# Variants of a minibinder against Rhodococcus jostii shikimate kinase

The binder covers a chemically mixed surface on shikimate kinase from Rhodococcus jostii, where glycine-rich loops lie among helices bearing both hydrophobic and charged side chains. It is an 80-residue minibinder that lays one helix across this surface, with a four-stranded sheet alongside.

Target sequence: MAPKAVLVGPPGAGKSTIGRRLAQALDLPLFDTDVAVEEEAGRTIAEIFVQEGEPAFRALEEEIVRKAIESHEGIVSLGGGSILSERTRELLKGHTVIYLEISVAEGLKRTGTNTARPLLAGGDPRQKYTELMRKRRPLYRQVASIRIRTDGRSPARVVQQLVAKLAE

Starting binder sequence: PNFDAALYLDPEDPSILRLAYVFERGGERRVQILRFKGGKATLEEIPAAEFPDPPPDAFQVEESERIEQITFFHELFTNN

All structures and mutational effects here come from computation, with no experimental measurement. Each variant is built on and compared with the template, meaning the best design so far.

## Q32L

Q32L is computed to be unfavorable. Gln32, on the binder's third strand, rests against the target's Thr44 and hydrogen-bonds to both Thr44 and Glu47. Leucine still touches Thr44 but can make neither bond, which probably explains the cost. Binder Leu43 also loses contact with target Ala46.

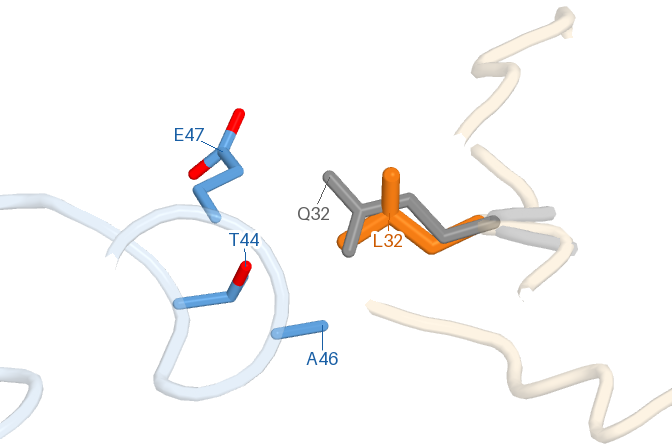
Q32L, with the old side chain in gray, the new one in orange, and target Thr44, Ala46 and Glu47 in blue. Here and below, any dashes link polar atoms that lie close in one sampled model; the text follows the consensus of the predictions, so the two can differ.

## Q32K

Lysine at the same position, Q32K, is also computed to be unfavorable. It trades the glutamine's hydrogen bonds for a salt bridge to target Glu47, but binder Arg25 loses its own bridge to that glutamate, and binder Phe23 comes off target Thr44. The new charge seems merely to displace an existing partner.

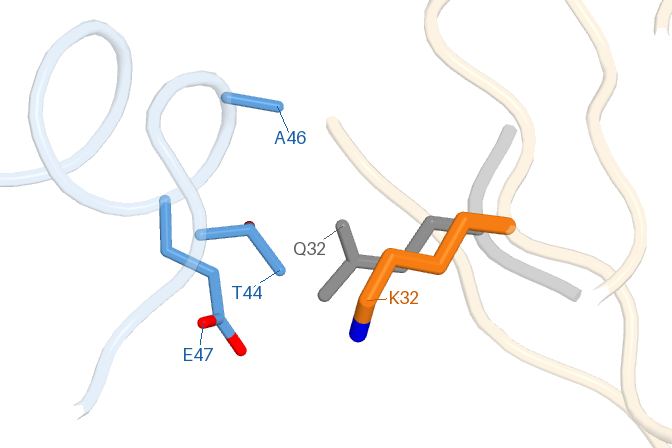
Q32K beside target Thr44, Ala46 and Glu47.

## L34D and F72S

Together, L34D and F72S are computed to be unfavorable. Phe72, on the binder helix, sits among the target's Pro11, Thr111, Tyr129 and Leu132, of which serine reaches only Pro11. On the third strand, residue 34 only grazes the target as either leucine or aspartate, though nearby binder residues lose interactions with target Thr44 and Glu47. New hydrogen bonds from binder Glu65 and Gln69 do not compensate. Losing the ring is a plausible cause, but the two mutations cannot be separated.

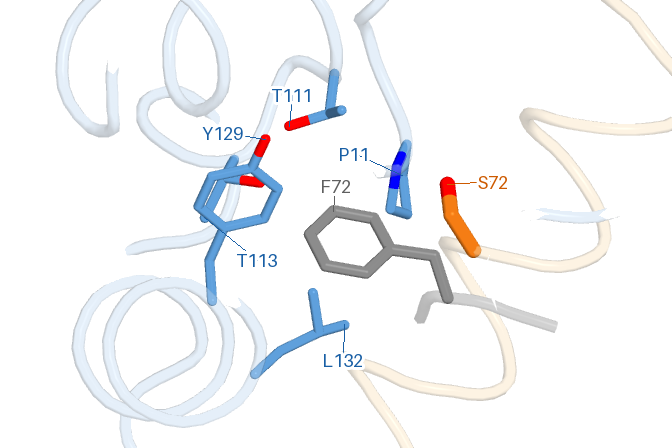
F72S among target Pro11, Thr111, Thr113, Tyr129 and Leu132.

## F59R

The computed effect of F59R is neutral, so the template keeps phenylalanine. This binder loop residue lies against target Thr111 and Gly112. Arginine retains the Gly112 contact and hydrogen-bonds to the backbone of target Lys109 and Arg110, apparently an even exchange of packing for polar interactions.

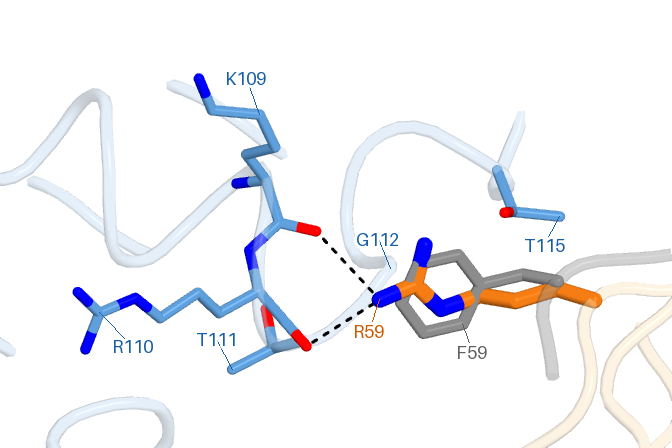
F59R with target Lys109, Arg110, Thr111, Gly112 and Thr115.

## L34K and L76R

The variant carrying L34K and L76R is computed to be strongly unfavorable. In the template, binder Leu34 lies at the fringe of target Ala46 and Val50, while Leu76 on the binder helix meets target Lys128 through packing and a backbone hydrogen bond. The variant cannot be placed reliably on the target, so its contacts are unknown. Repulsion between the new arginine and Lys128 is conceivable, but either mutation could be responsible.

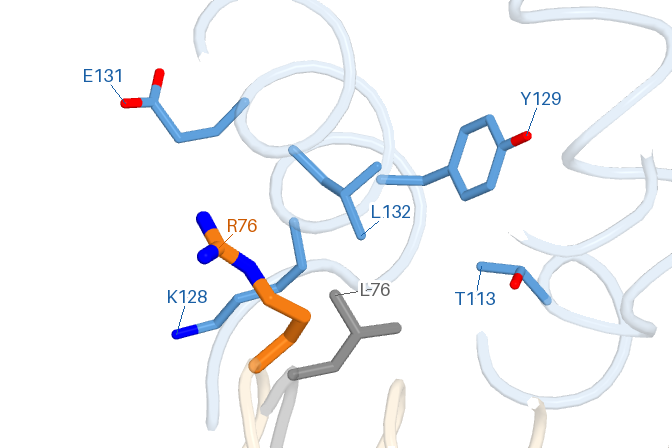
L76R near target Thr113, Lys128, Tyr129, Glu131 and Leu132.

## L34F and E68V

Combining L34F with E68V is computed to be neutral, and neither is kept. Glu68, on the binder helix, forms a salt bridge with target Lys15 and a hydrogen bond to the Gly80 backbone, but also sits near the target's negatively charged Asp34. Valine sheds both the attractions and the repulsion, retaining only the packing against target Pro11. Meanwhile, binder Phe34 reaches target Ala46 and Phe49. These gains and losses may cancel.

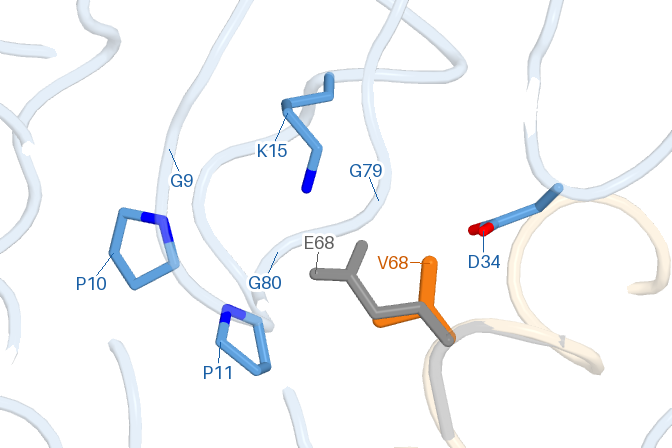
E68V amid target residues including Pro11, Lys15, Asp34 and Gly80.

## T71I

T71I is computed to be favorable, and this variant becomes the template. Thr71, on the binder helix, touches the target's Phe49 and Phe57. Isoleucine keeps both contacts and adds target Ile45, so it may fit this hydrophobic patch more fully. The gain could also depend on shifts elsewhere in this particular design: binder Glu68 no longer sits close to target Asp34, and binder Phe73 loosens from target Thr113.

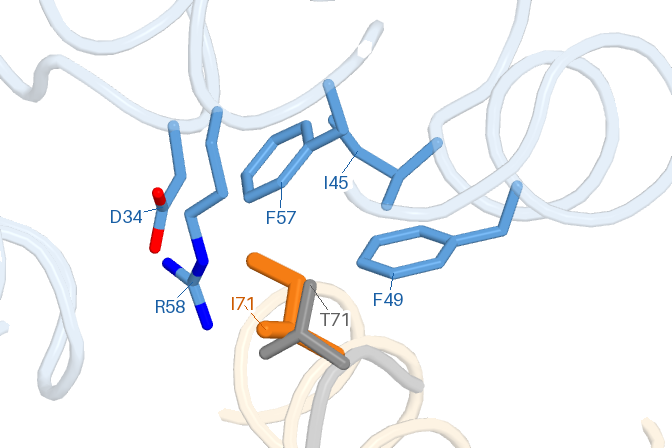
T71I with target Asp34, Ile45, Phe49, Phe57 and Arg58.

## F23I and F73L

The pair F23I and F73L is computed to be favorable, and both join T71I in the template. On the binder's second strand, Ile23 rests against target Thr44 just as phenylalanine did. On the helix, residue 73 makes only glancing contact before and after. Binder Phe72 picks up target Thr113, while binder Leu17 loses target Ala116. These contacts do not clearly explain the gain, and neither mutation can be credited alone.

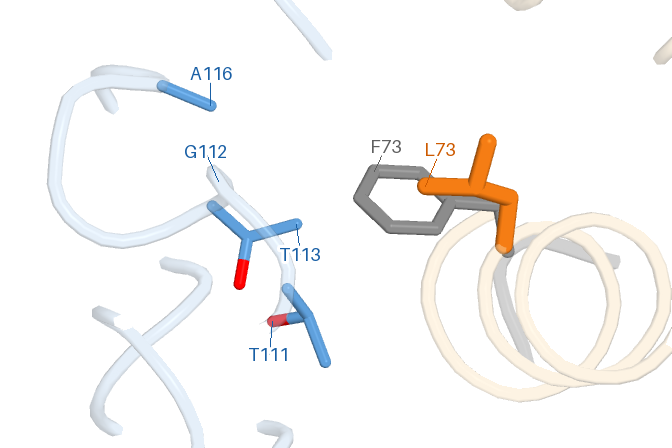
F73L beside target Thr111, Gly112, Thr113 and Ala116.

## L43G and R66A

With L43G and R66A, the result is computed to be strongly unfavorable. Leu43, on the binder's fourth strand, covers target Ala46, Glu47 and Val50, whereas glycine scarcely reaches Val50. On the helix, Arg66 forms a salt bridge with target Glu38, and alanine has no consistent partner. Either loss could matter, and glycine, a poor strand former, may also loosen the sheet.

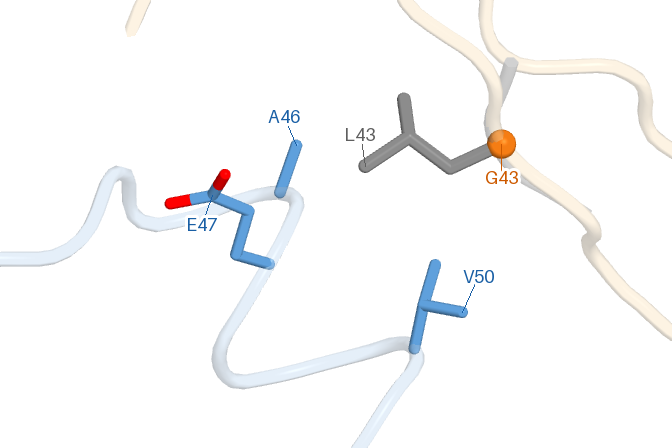
L43G opposite target Ala46, Glu47 and Val50.

## I23V and F72Y

I23V with F72Y is computed to make little difference, leaving the template unchanged. The shorter valine nearly loses target Thr44. Tyrosine preserves the ring's packing against target Pro11, Thr111, Thr113 and Tyr129, and adds hydrogen bonds to both threonines. The site appears to accommodate a hydroxyl, although any benefit could be masked by the valine.

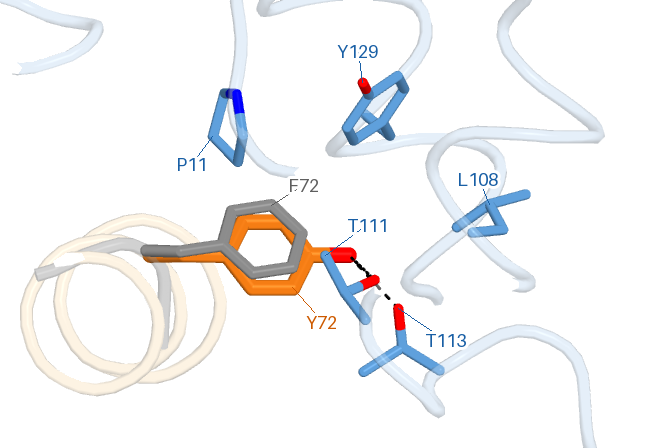
F72Y among target Pro11, Leu108, Thr111, Thr113 and Tyr129.

## L9R

On the binder's first strand, L9R is computed to be neutral and is not carried forward. Leucine touches target Leu120, whereas arginine lies against target Arg117, bringing like charges together. That this costs nothing evident suggests a peripheral position where solvent can screen the charges.

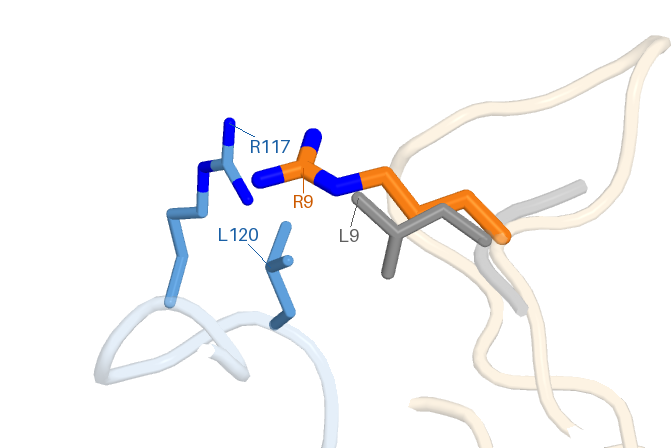
L9R with target Arg117 and Leu120.

## I71T and F77L

The reversion I71T, paired with F77L, is computed to be neutral, so the template stands. Threonine keeps target Phe49 and Phe57 but gives up Asp34 and Ile45, both of which isoleucine touches in this template. Farther along the binder helix, residue 77 moves from target Ala121 and Pro125 to Ala116 and Leu119, and several strand contacts rearrange. Either the leucine offsets the reversion, or Ile71 matters less in this background.

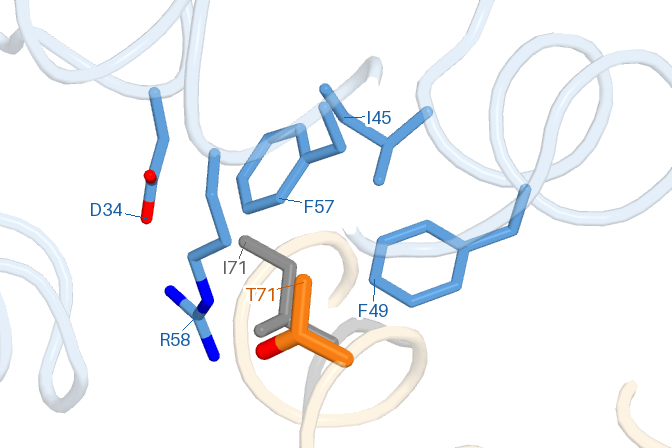
I71T facing target Asp34, Ile45, Phe49, Phe57 and Arg58.

## Q32I and F77N

Q32I plus F77N is computed to be strongly unfavorable. Isoleucine loses the glutamine's hydrogen bonds to target Thr44 and Glu47 and only brushes the latter. Binder Asn77 gives up target Pro125, instead touching Leu120 and bonding to the Ala121 backbone. The outcome agrees with the earlier replacements of Gln32, though removing the ring at position 77 may contribute.

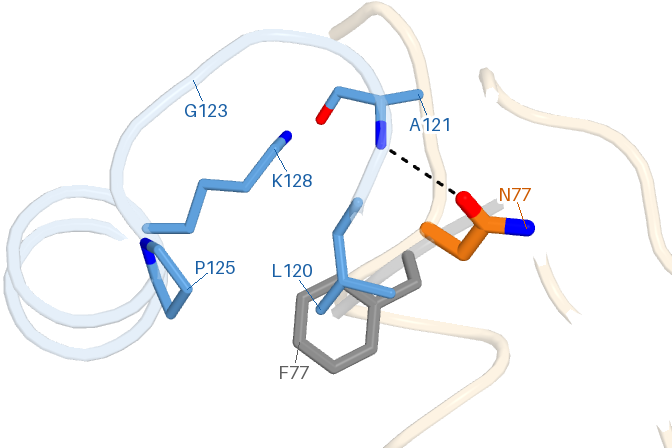
F77N near target Leu120, Ala121, Gly123, Pro125 and Lys128.

## I71N

For I71N the computed outcome is neutral, and isoleucine stays. Asparagine retains target Phe49, loses the packing against Asp34, Ile45 and Phe57, and gains a hydrogen bond to target Arg58. That bond may repay the lost packing, which argues against a strict need for a hydrophobic side chain here.

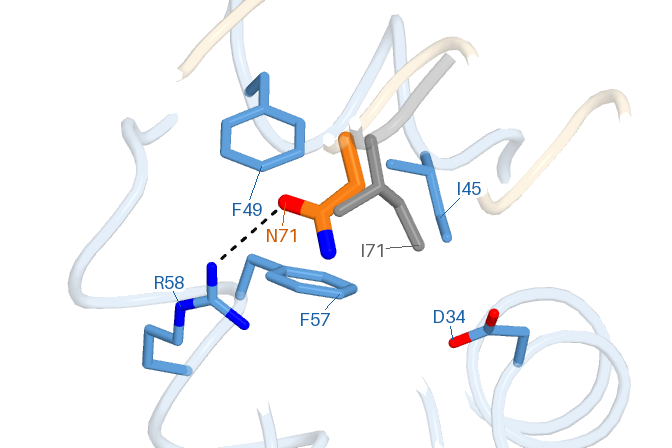
I71N with target Asp34, Ile45, Phe49, Phe57 and Arg58.

## I67R

I67R is computed to be favorable and enters the template. Ile67, on the binder helix, lies against target Asp34, Val35, Glu38 and Ile45. Arginine keeps all of these contacts and takes over the salt bridge to Glu38 from binder Arg66. Its aliphatic stem and positive tip probably suit a patch that is both hydrophobic and acidic. Elsewhere, binder Glu65 gains a bond to the backbone of target Thr17 and binder Phe77 reaches target Pro118, while binder Phe72 loses target Thr113.

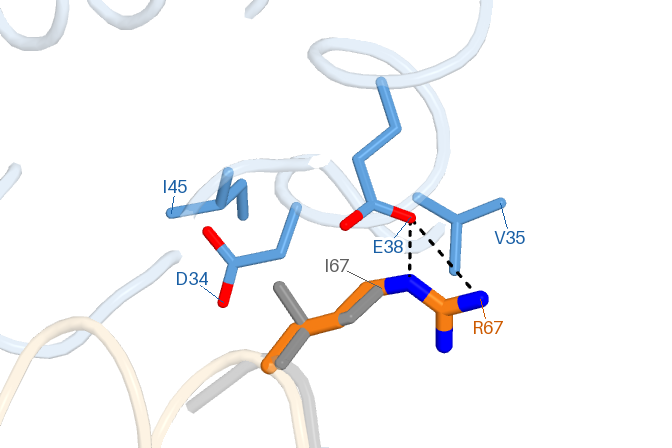
I67R against target Asp34, Val35, Glu38 and Ile45.

## The design with F23I, I67R, T71I and F73L

The best design carries these four mutations. It is computed to be far more favorable than the start, and its interface is predicted with confidence.

Final binder sequence: PNFDAALYLDPEDPSILRLAYVIERGGERRVQILRFKGGKATLEEIPAAEFPDPPPDAFQVEESERREQIIFLHELFTNN

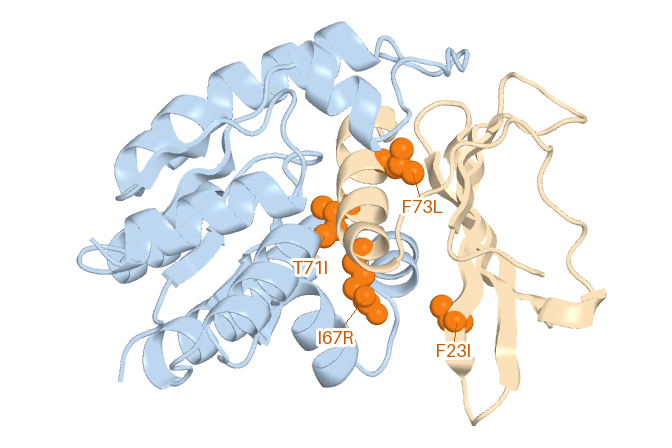
The whole final complex, with the target in pale blue, the binder in pale orange, and the side chains changed by F23I, I67R, T71I and F73L as orange spheres.

## What this target wants from a binder

The predictions favor a helix that combines packing with matched charges. Binder position 67 prefers arginine to isoleucine beside target Asp34 and Glu38. Isoleucine at binder position 71 suits target Ile45, Phe49 and Phe57, although asparagine does about as well in a later template. An aromatic ring at binder position 72 fills the space by target Pro11 and Tyr129. Binder Ile23 and Leu73 are favored as a pair.

On the sheet, the clearest preference is for glutamine at binder position 32, hydrogen-bonding to target Thr44 and Glu47, with binder Leu43 packed nearby. Binder positions 9 and 59 tolerate arginine without predicted gain.

The predictions disfavor an aliphatic residue or lysine in place of binder Gln32. On the evidence of paired mutations only, they also disfavor truncating binder Leu43 and Arg66, or placing a charge at binder position 34 alongside serine at 72 or arginine at 76.